Scientist: The target is pyrroline-5-carboxylate reductase from Alphaproteobacteria: MTDDRADLMLEILKRLQAGQSRLEEKVDRLASEFVGMKQHMAAFMTSEFHQDAEIAALKLRLDRIERRLDLTDG

The starting minibinder is: MSLEEAEREVDEIEERAEGLEELKELRAEAEATKAALVRVYKSLVEAVLRSGGPSPEARELVRRIFEAIEEIEELIREITREIEAL

Modelled complex:
Amino acid sequence: MTDDRADLMLEILKRLQAGQSRLEEKVDRLASEFVGMKQHMAAFMTSEFHQDAEIAALKLRLDRIERRLDLTDG
Amino acid sequence: MSLEEAEREVDEIEERAEGLEELKELRAEAEATKAALVRVYKSLVEAVLRSGGPSPEARELVRRIFEAIEEIEELIREITREIEAL
């Protein structure tokens, strides 16, 4: 009993820790890609990819994320 | 109850408490990772709005960041379920 519960807890913790480590690495890469993209923002400004529907969709997705994070009361 | 049995019970309690503490620390790490990524996402959206719209490159990055946020939220829910099961 005791050994089985400890083994299960360790297995679960290892899986979750690996998931978190993978996501941390993914976030670091995404943040780096964003920084690189900012260095080329002047080129994006001259692009004719400006589309009102895409902008509205991005605003809606951001609003949904902020609501899920419960940012209204802290 | 023998001394050996009492010591075994104390060990089990300590192991469960250690597991709980590790899960709480992991959840805090995941929450911080999510907060950092949300800040990147918000900055990216604002930059796209200032630049007049997303390039193909920006569009792909937005999609990937959004998916990563959802993955982190799922991980936080998993960790929370394990904490509640203890």
């Amino acid at each position: 009993m005791t050994d089985d519960r400890a083994d299960l807890m360790l297995e679960i913790l290892k899986r979750l820790q690996a998931g978190q480590s993978r996501l941390e690495e993914k976030v670091d890469r995404l943040a780096s890609e964003f920084v690189g993209m900012k260095q080329h923002m002047a080129a994006f400004m001259t692009s004719e990819f400006h589309q009102d529907a895409e902008i509205a969709a991005l605003k809606l997705r951001l609003d949904r994320i902020e609501r899920r994070l419960d940012l209204t009361d802290g | 109850m023998s001394l050996e049995e009492a010591e075994r019970e104390v060990d089990e309690i300590e192991e469960r408490a250690e597991g709980l503490e590790e899960l709480k620390e992991l959840r805090a790490e995941a929450e911080a990772t999510k907060a950092a990524l949300v800040r990147v996402y918000k900055s990216l959206v604002e930059a796209v709005l200032r630049s007049g719209g997303p390039s193909p490159e920006a569009r792909e990055l937005v999609r990937r960041i959004f998916e990563a946020i959802e993955e982190i939220e799922e991980l936080i829910r998993e960790i929370t379920r394990e904490i509640e099961a203890l």

Colleague: All the complexes are computer models, so every binding outcome is a prediction rather than a measurement.

Scientist: What does Gly52Glu/Leu61Val do to the binder?

Colleague: It is predicted to be strongly deleterious, with no reliable binding arrangement. Leu61, on the binder's second helix, rests against target Glu33, Phe34 and Met37, which a shorter valine may struggle to reach. Replacing Gly52 could also strain the loop.

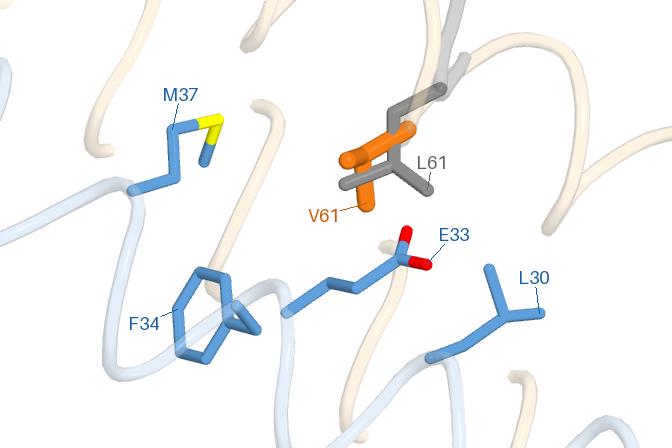
Leu61Val beside target Leu30, Glu33, Phe34 and Met37, with the old side chain gray, the new one orange and target residues blue. Throughout, dashed lines are the polar contacts of just the one model drawn; the text counts only contacts that most of the models share.

Scientist: And Ala30Leu/Arg50Glu/Glu71Ala?

Colleague: This is also predicted to be very deleterious, leaving the docking uncertain. Binder Glu71 touches target Leu23 and forms a salt bridge with Lys26, which alanine cannot do. The other positions make little contact, though their mutations may contribute.

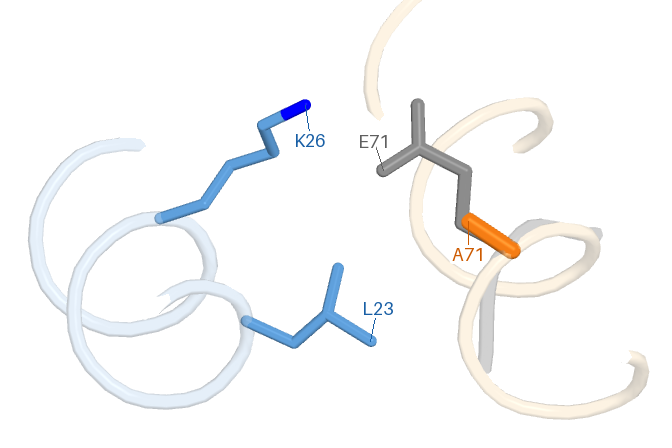
Glu71Ala, overlaid on the starting pose, near target Leu23 and Lys26.

Scientist: What about Glu57Leu/Arg64Val/Ala68Gly?

Colleague: The prediction is strongly deleterious, without a dependable complex. Binder Arg64 lies against target Leu30 and pairs with Glu33. Valine gives up that reach and charge, while glycine may loosen the second helix.

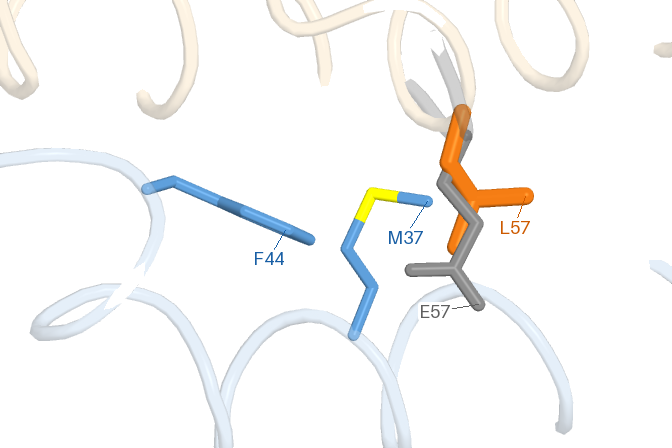
Glu57Leu, overlaid on the starting pose, near target Met37 and Phe44.

Scientist: How does Glu29Tyr/Ser43Tyr fare?

Colleague: It is predicted to be severely deleterious, and no convincing pose emerges. On the first helix, Glu29 makes a backbone hydrogen bond with target Gln20, and little Ser43 sits against target Phe34. A bulky ring might crowd either spot.

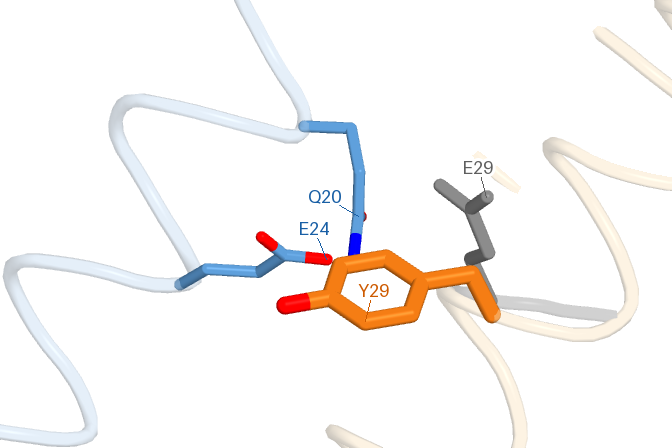
Glu29Tyr, overlaid on the starting pose, near target Gln20 and Glu24.

Scientist: And Leu23Met/Glu57Ile/Ile69Arg?

Colleague: These are predicted to be highly deleterious, with the binder's placement unresolved. Its Leu23 meets target Leu13, and its Ile69 grazes target Ile65. Arginine may put charge in a greasy spot, but the cause is unclear.

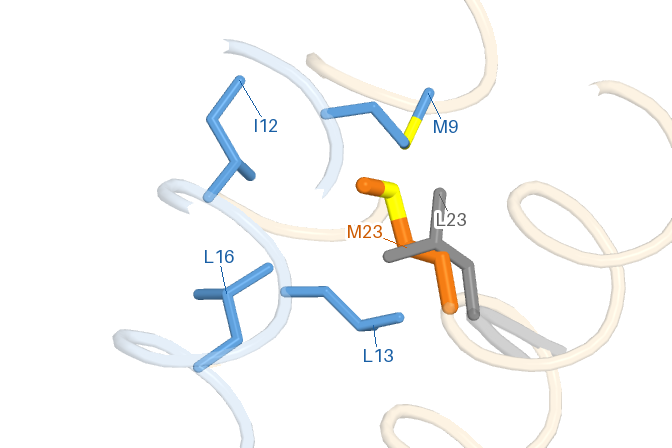
Leu23Met, overlaid on the starting pose, near target Met9, Ile12, Leu13 and Leu16.

Scientist: What happens with Glu29Asp/Leu44Pro/Glu78Ile?

Colleague: A strongly deleterious effect is predicted, with no trustworthy docking. Proline probably disrupts the first helix where Leu44 meets target Phe34. Isoleucine also cannot keep binder Glu78's salt bridge to target Arg15.

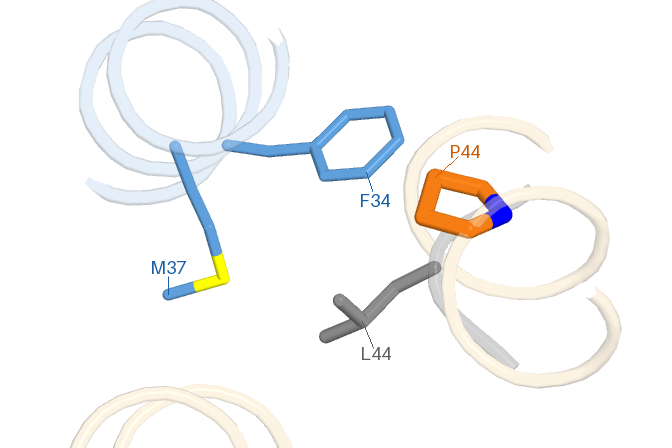
Leu44Pro, overlaid on the starting pose, near target Phe34 and Met37.

Scientist: And Leu26Asp/Tyr41Trp/Leu86Met?

Colleague: That variant is predicted to be very deleterious and finds no settled position. Binder Leu26 nestles against target Leu16, Gln17 and Gln20, where burying aspartate is probably costly. Tryptophan may also fit poorly where binder Tyr41 meets target Leu62 and Ile65.

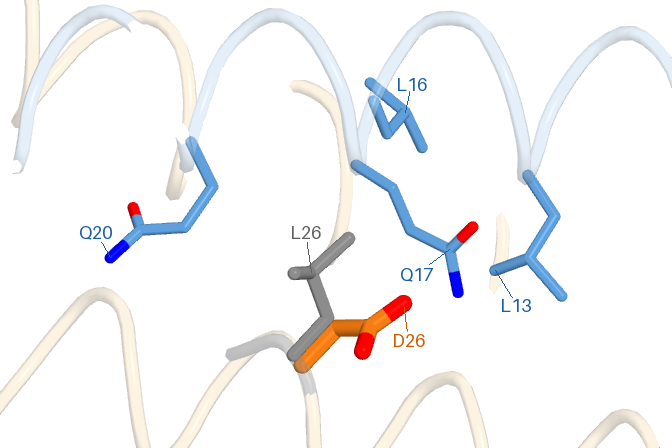
Leu26Asp, overlaid on the starting pose, near target Leu13, Leu16, Gln17 and Gln20.

Scientist: What of Ser55His/Leu61Ile/Glu82Lys?

Colleague: It is predicted to be strongly deleterious, with the complex poorly defined. Like valine, isoleucine branches near the backbone and may suit target Phe34 and Met37 less than leucine does. Neither mutation at 61 occurs alone, though, and here binder Glu82, against target Ile12, also reverses charge.

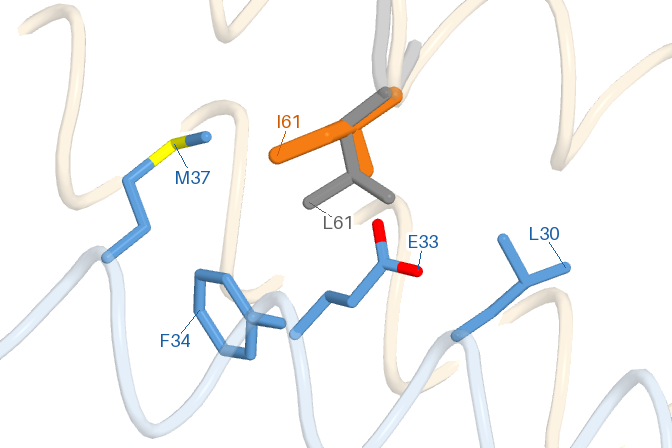
Leu61Ile, overlaid on the starting pose, near target Leu30, Glu33, Phe34 and Met37.

Scientist: And Glu15Gly/Glu22Leu/Glu78Pro?

Colleague: The predicted effect is severely deleterious, with no credible pose. Glycine and proline plausibly weaken both binder helices. Proline also rules out Glu78's pairing with target Arg15 and may disturb its contact with Leu16.

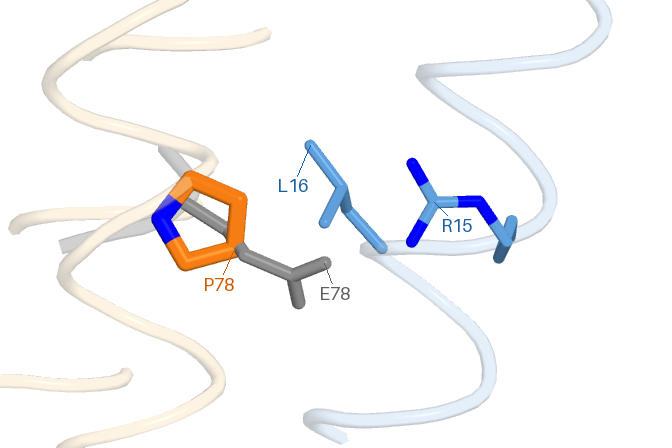
Glu78Pro, overlaid on the starting pose, near target Arg15 and Leu16.

Scientist: How about Glu15Ala/Glu29Asp?

Colleague: This is predicted to be neutral, so the starting design remains the template. Binder Asp29 keeps the hydrogen bond with target Gln20 and is no longer close to the like-charged Glu24, but binder Leu75 and Glu78 lose target Leu16. Ala15 remains peripheral. Aspartate seems tolerable, which points to Leu44Pro or Glu78Ile in the earlier variant containing it.

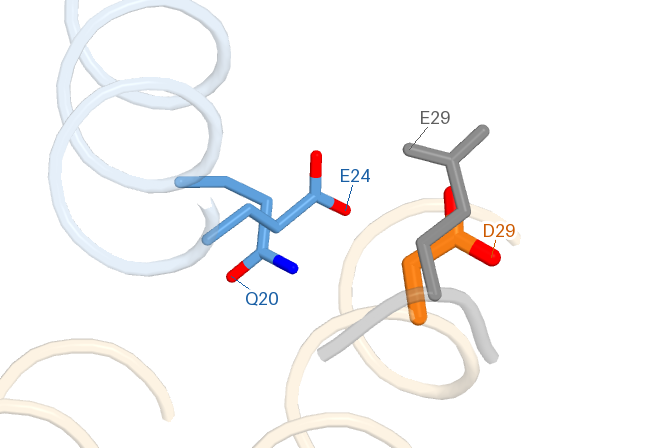
Glu29Asp near target Gln20 and Glu24.

Scientist: And Arg59Glu/Ile72Val?

Colleague: The pair is predicted to be deleterious. Binder Arg59 forms a salt bridge with target Glu54, whereas glutamate has no lasting partner, a plausible cause. Val72 still reaches target Leu23, but binder Thr33 and Val38 lose packing on the first helix.

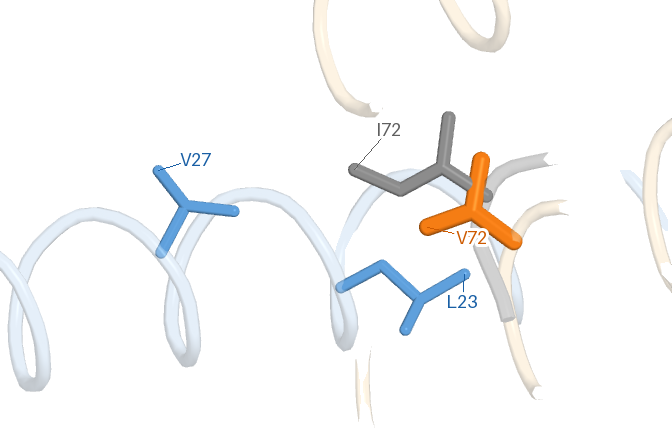
Ile72Val near target Leu23 and Val27.

Scientist: What does Leu44Ile/Ser51Met do?

Colleague: Its predicted effect is neutral. Binder Ile44 keeps target Phe34 and adds Met37, while position 51 trades target Met45 for Met41 and Ala42. Binder Ile65 loses target Leu30, so gains and losses may cancel.

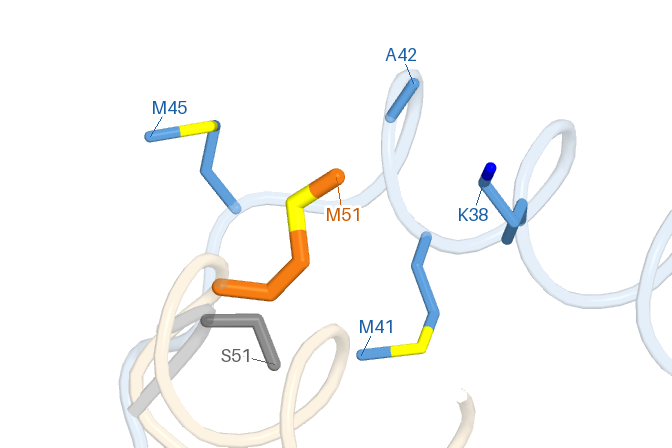
Ser51Met near target Lys38, Met41, Ala42 and Met45.

Scientist: And Glu12Gln/Leu75Ile?

Colleague: That is predicted to be deleterious. Binder Ile75 retains leucine's contacts with target Leu16, Gln20 and Leu23 and adds Gly19, while Gln12 only brushes target Asp3. Further contacts appear around the binder's loop, so the contacts don't explain the decline.

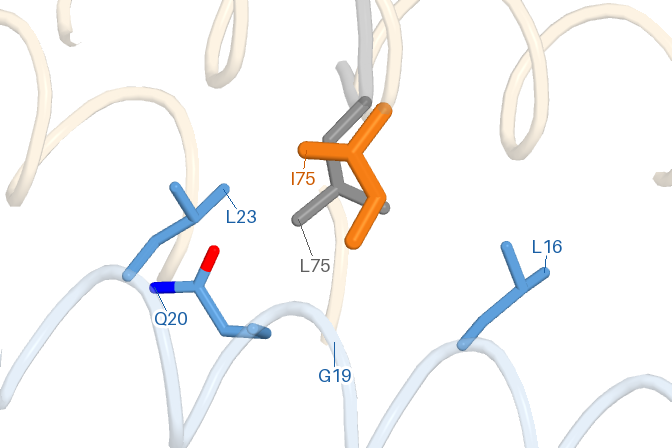
Leu75Ile near target Leu16, Gly19, Gln20 and Leu23.

Scientist: What about Glu15Arg/Leu23Phe?

Colleague: This is predicted to be beneficial and becomes the template. Where binder Leu23 reaches only target Leu13, phenylalanine spreads across Met9, Ile12, Leu13 and Leu16, although binder Ile79 loses Leu16. A broad ring seems to suit this hydrophobic patch. Arg15 just skims target Met9, but its charge could help near the target's acidic start, so the credit is shared.

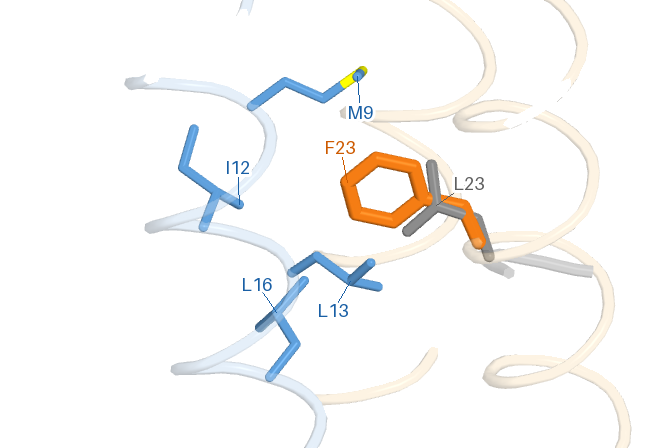
Leu23Phe near target Met9, Ile12, Leu13 and Leu16.

Scientist: And Gly19Leu/Val40Leu/Ala47Trp on that template?

Colleague: Together they are predicted to be beneficial, and they carry forward. All enlarge side chains on the first helix. Leu19 reaches target Ala6, and Leu40 adds target Leu30 to valine's Ala31 and Phe34. Where alanine makes only glancing contact, Trp47 covers target Phe34, Met37, Lys38 and Met41. Filling these gaps probably outweighs binder Thr33's lost packing against target Glu24 and Val27.

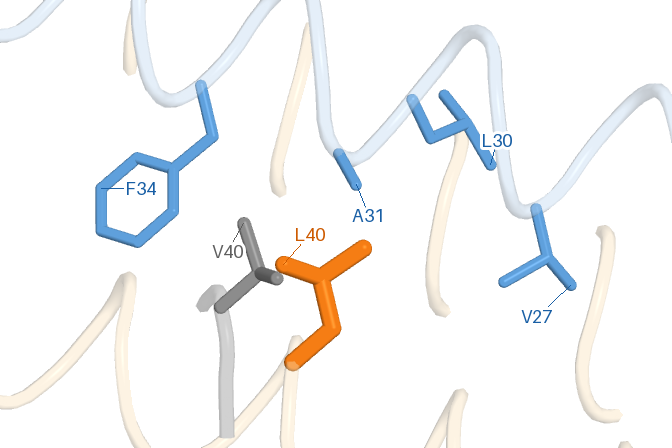
Val40Leu near target Val27, Leu30, Ala31 and Phe34.

Scientist: How does Leu44Val/Gly53Met/Glu78Gln compare?

Colleague: It is predicted to be neutral, and the template stands. Binder Val44 keeps target Phe34, and Gln78 keeps target Leu16. Glu78 has no salt bridge in this template, so its charge may be dispensable. Met53 reaches from the loop to target Met41 without evident net gain.

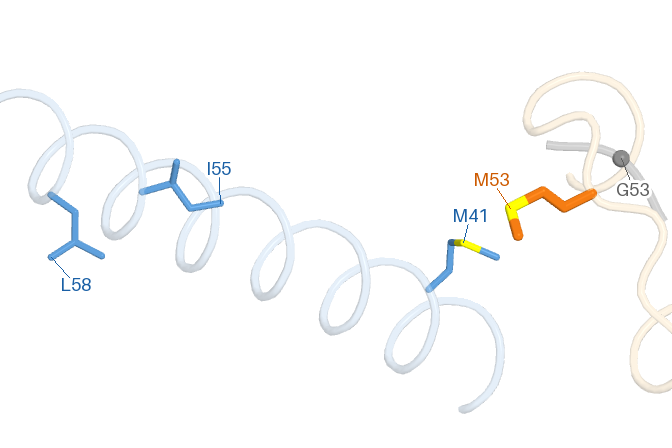
Gly53Met near target Met41, Ile55 and Leu58.

Scientist: And Leu40Gly/Pro54Ser/Ala68Gly?

Colleague: The prediction is strongly deleterious. Gly40 gives up target Leu30 and Ala31 and scarcely reaches Phe34, which binder Trp47 also loses. Ser54 lacks proline's snug fit against target Glu54 and Leu58. Lost packing and an added glycine in each helix probably act together.

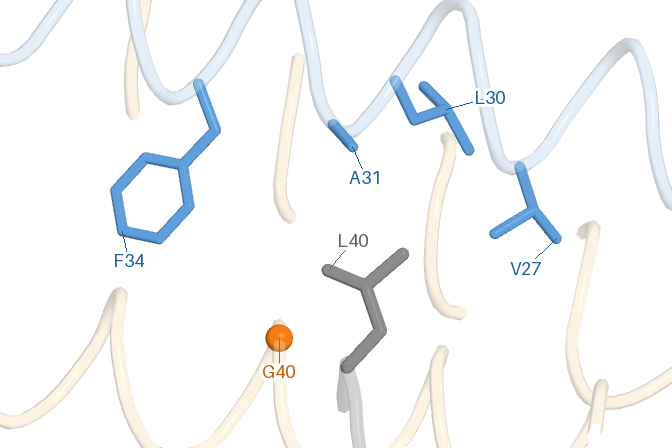
Leu40Gly near target Val27, Leu30, Ala31 and Phe34.

Scientist: Which design comes out best overall?

Colleague: The one carrying Glu15Arg/Gly19Leu/Leu23Phe/Val40Leu/Ala47Trp, which has a confidently modeled interface: MSLEEAEREVDEIERRAELLEEFKELRAEAEATKAALVRLYKSLVEWVLRSGGPSPEARELVRRIFEAIEEIEELIREITREIEAL

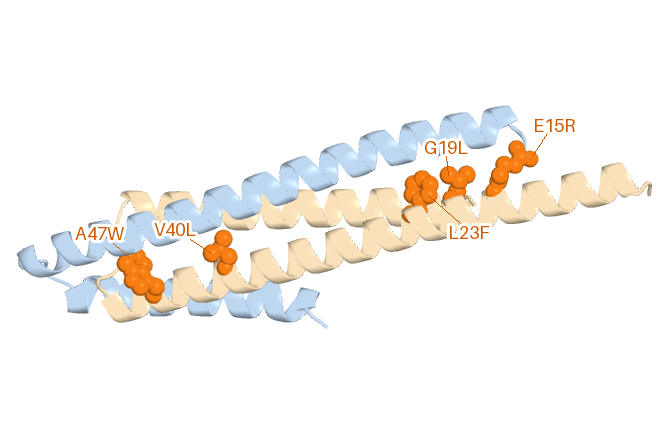
The whole final complex, with the target pale blue, the binder pale orange and side chains that differ from the start as orange spheres.

Scientist: So what does this target want from a binder?

Colleague: The predictions favor broad hydrophobic coverage along its helices. Binder Leu19, Phe23, Leu26 and Leu75 cover the stretch from target Ala6 to Leu23, while binder Leu40, Trp47 and Leu61 surround target Phe34. Aromatics seem to suit 23 and 47, leucine the rest, and Pro54 supports the loop contact. Complementary charges line the edge, pairing binder Arg15, Arg64 and Glu71 with target Asp3, Glu33 and Lys26, respectively. Position 44 appears to accept several aliphatic side chains.

Since the mutations come in groups, individual effects are inferred. Still, the predictions argue against new glycines or prolines in the helices, charge at 26, tyrosines at 29 and 43 together, valine or isoleucine at 61, and breaking the salt bridges at 59, 64 or 71 where they form.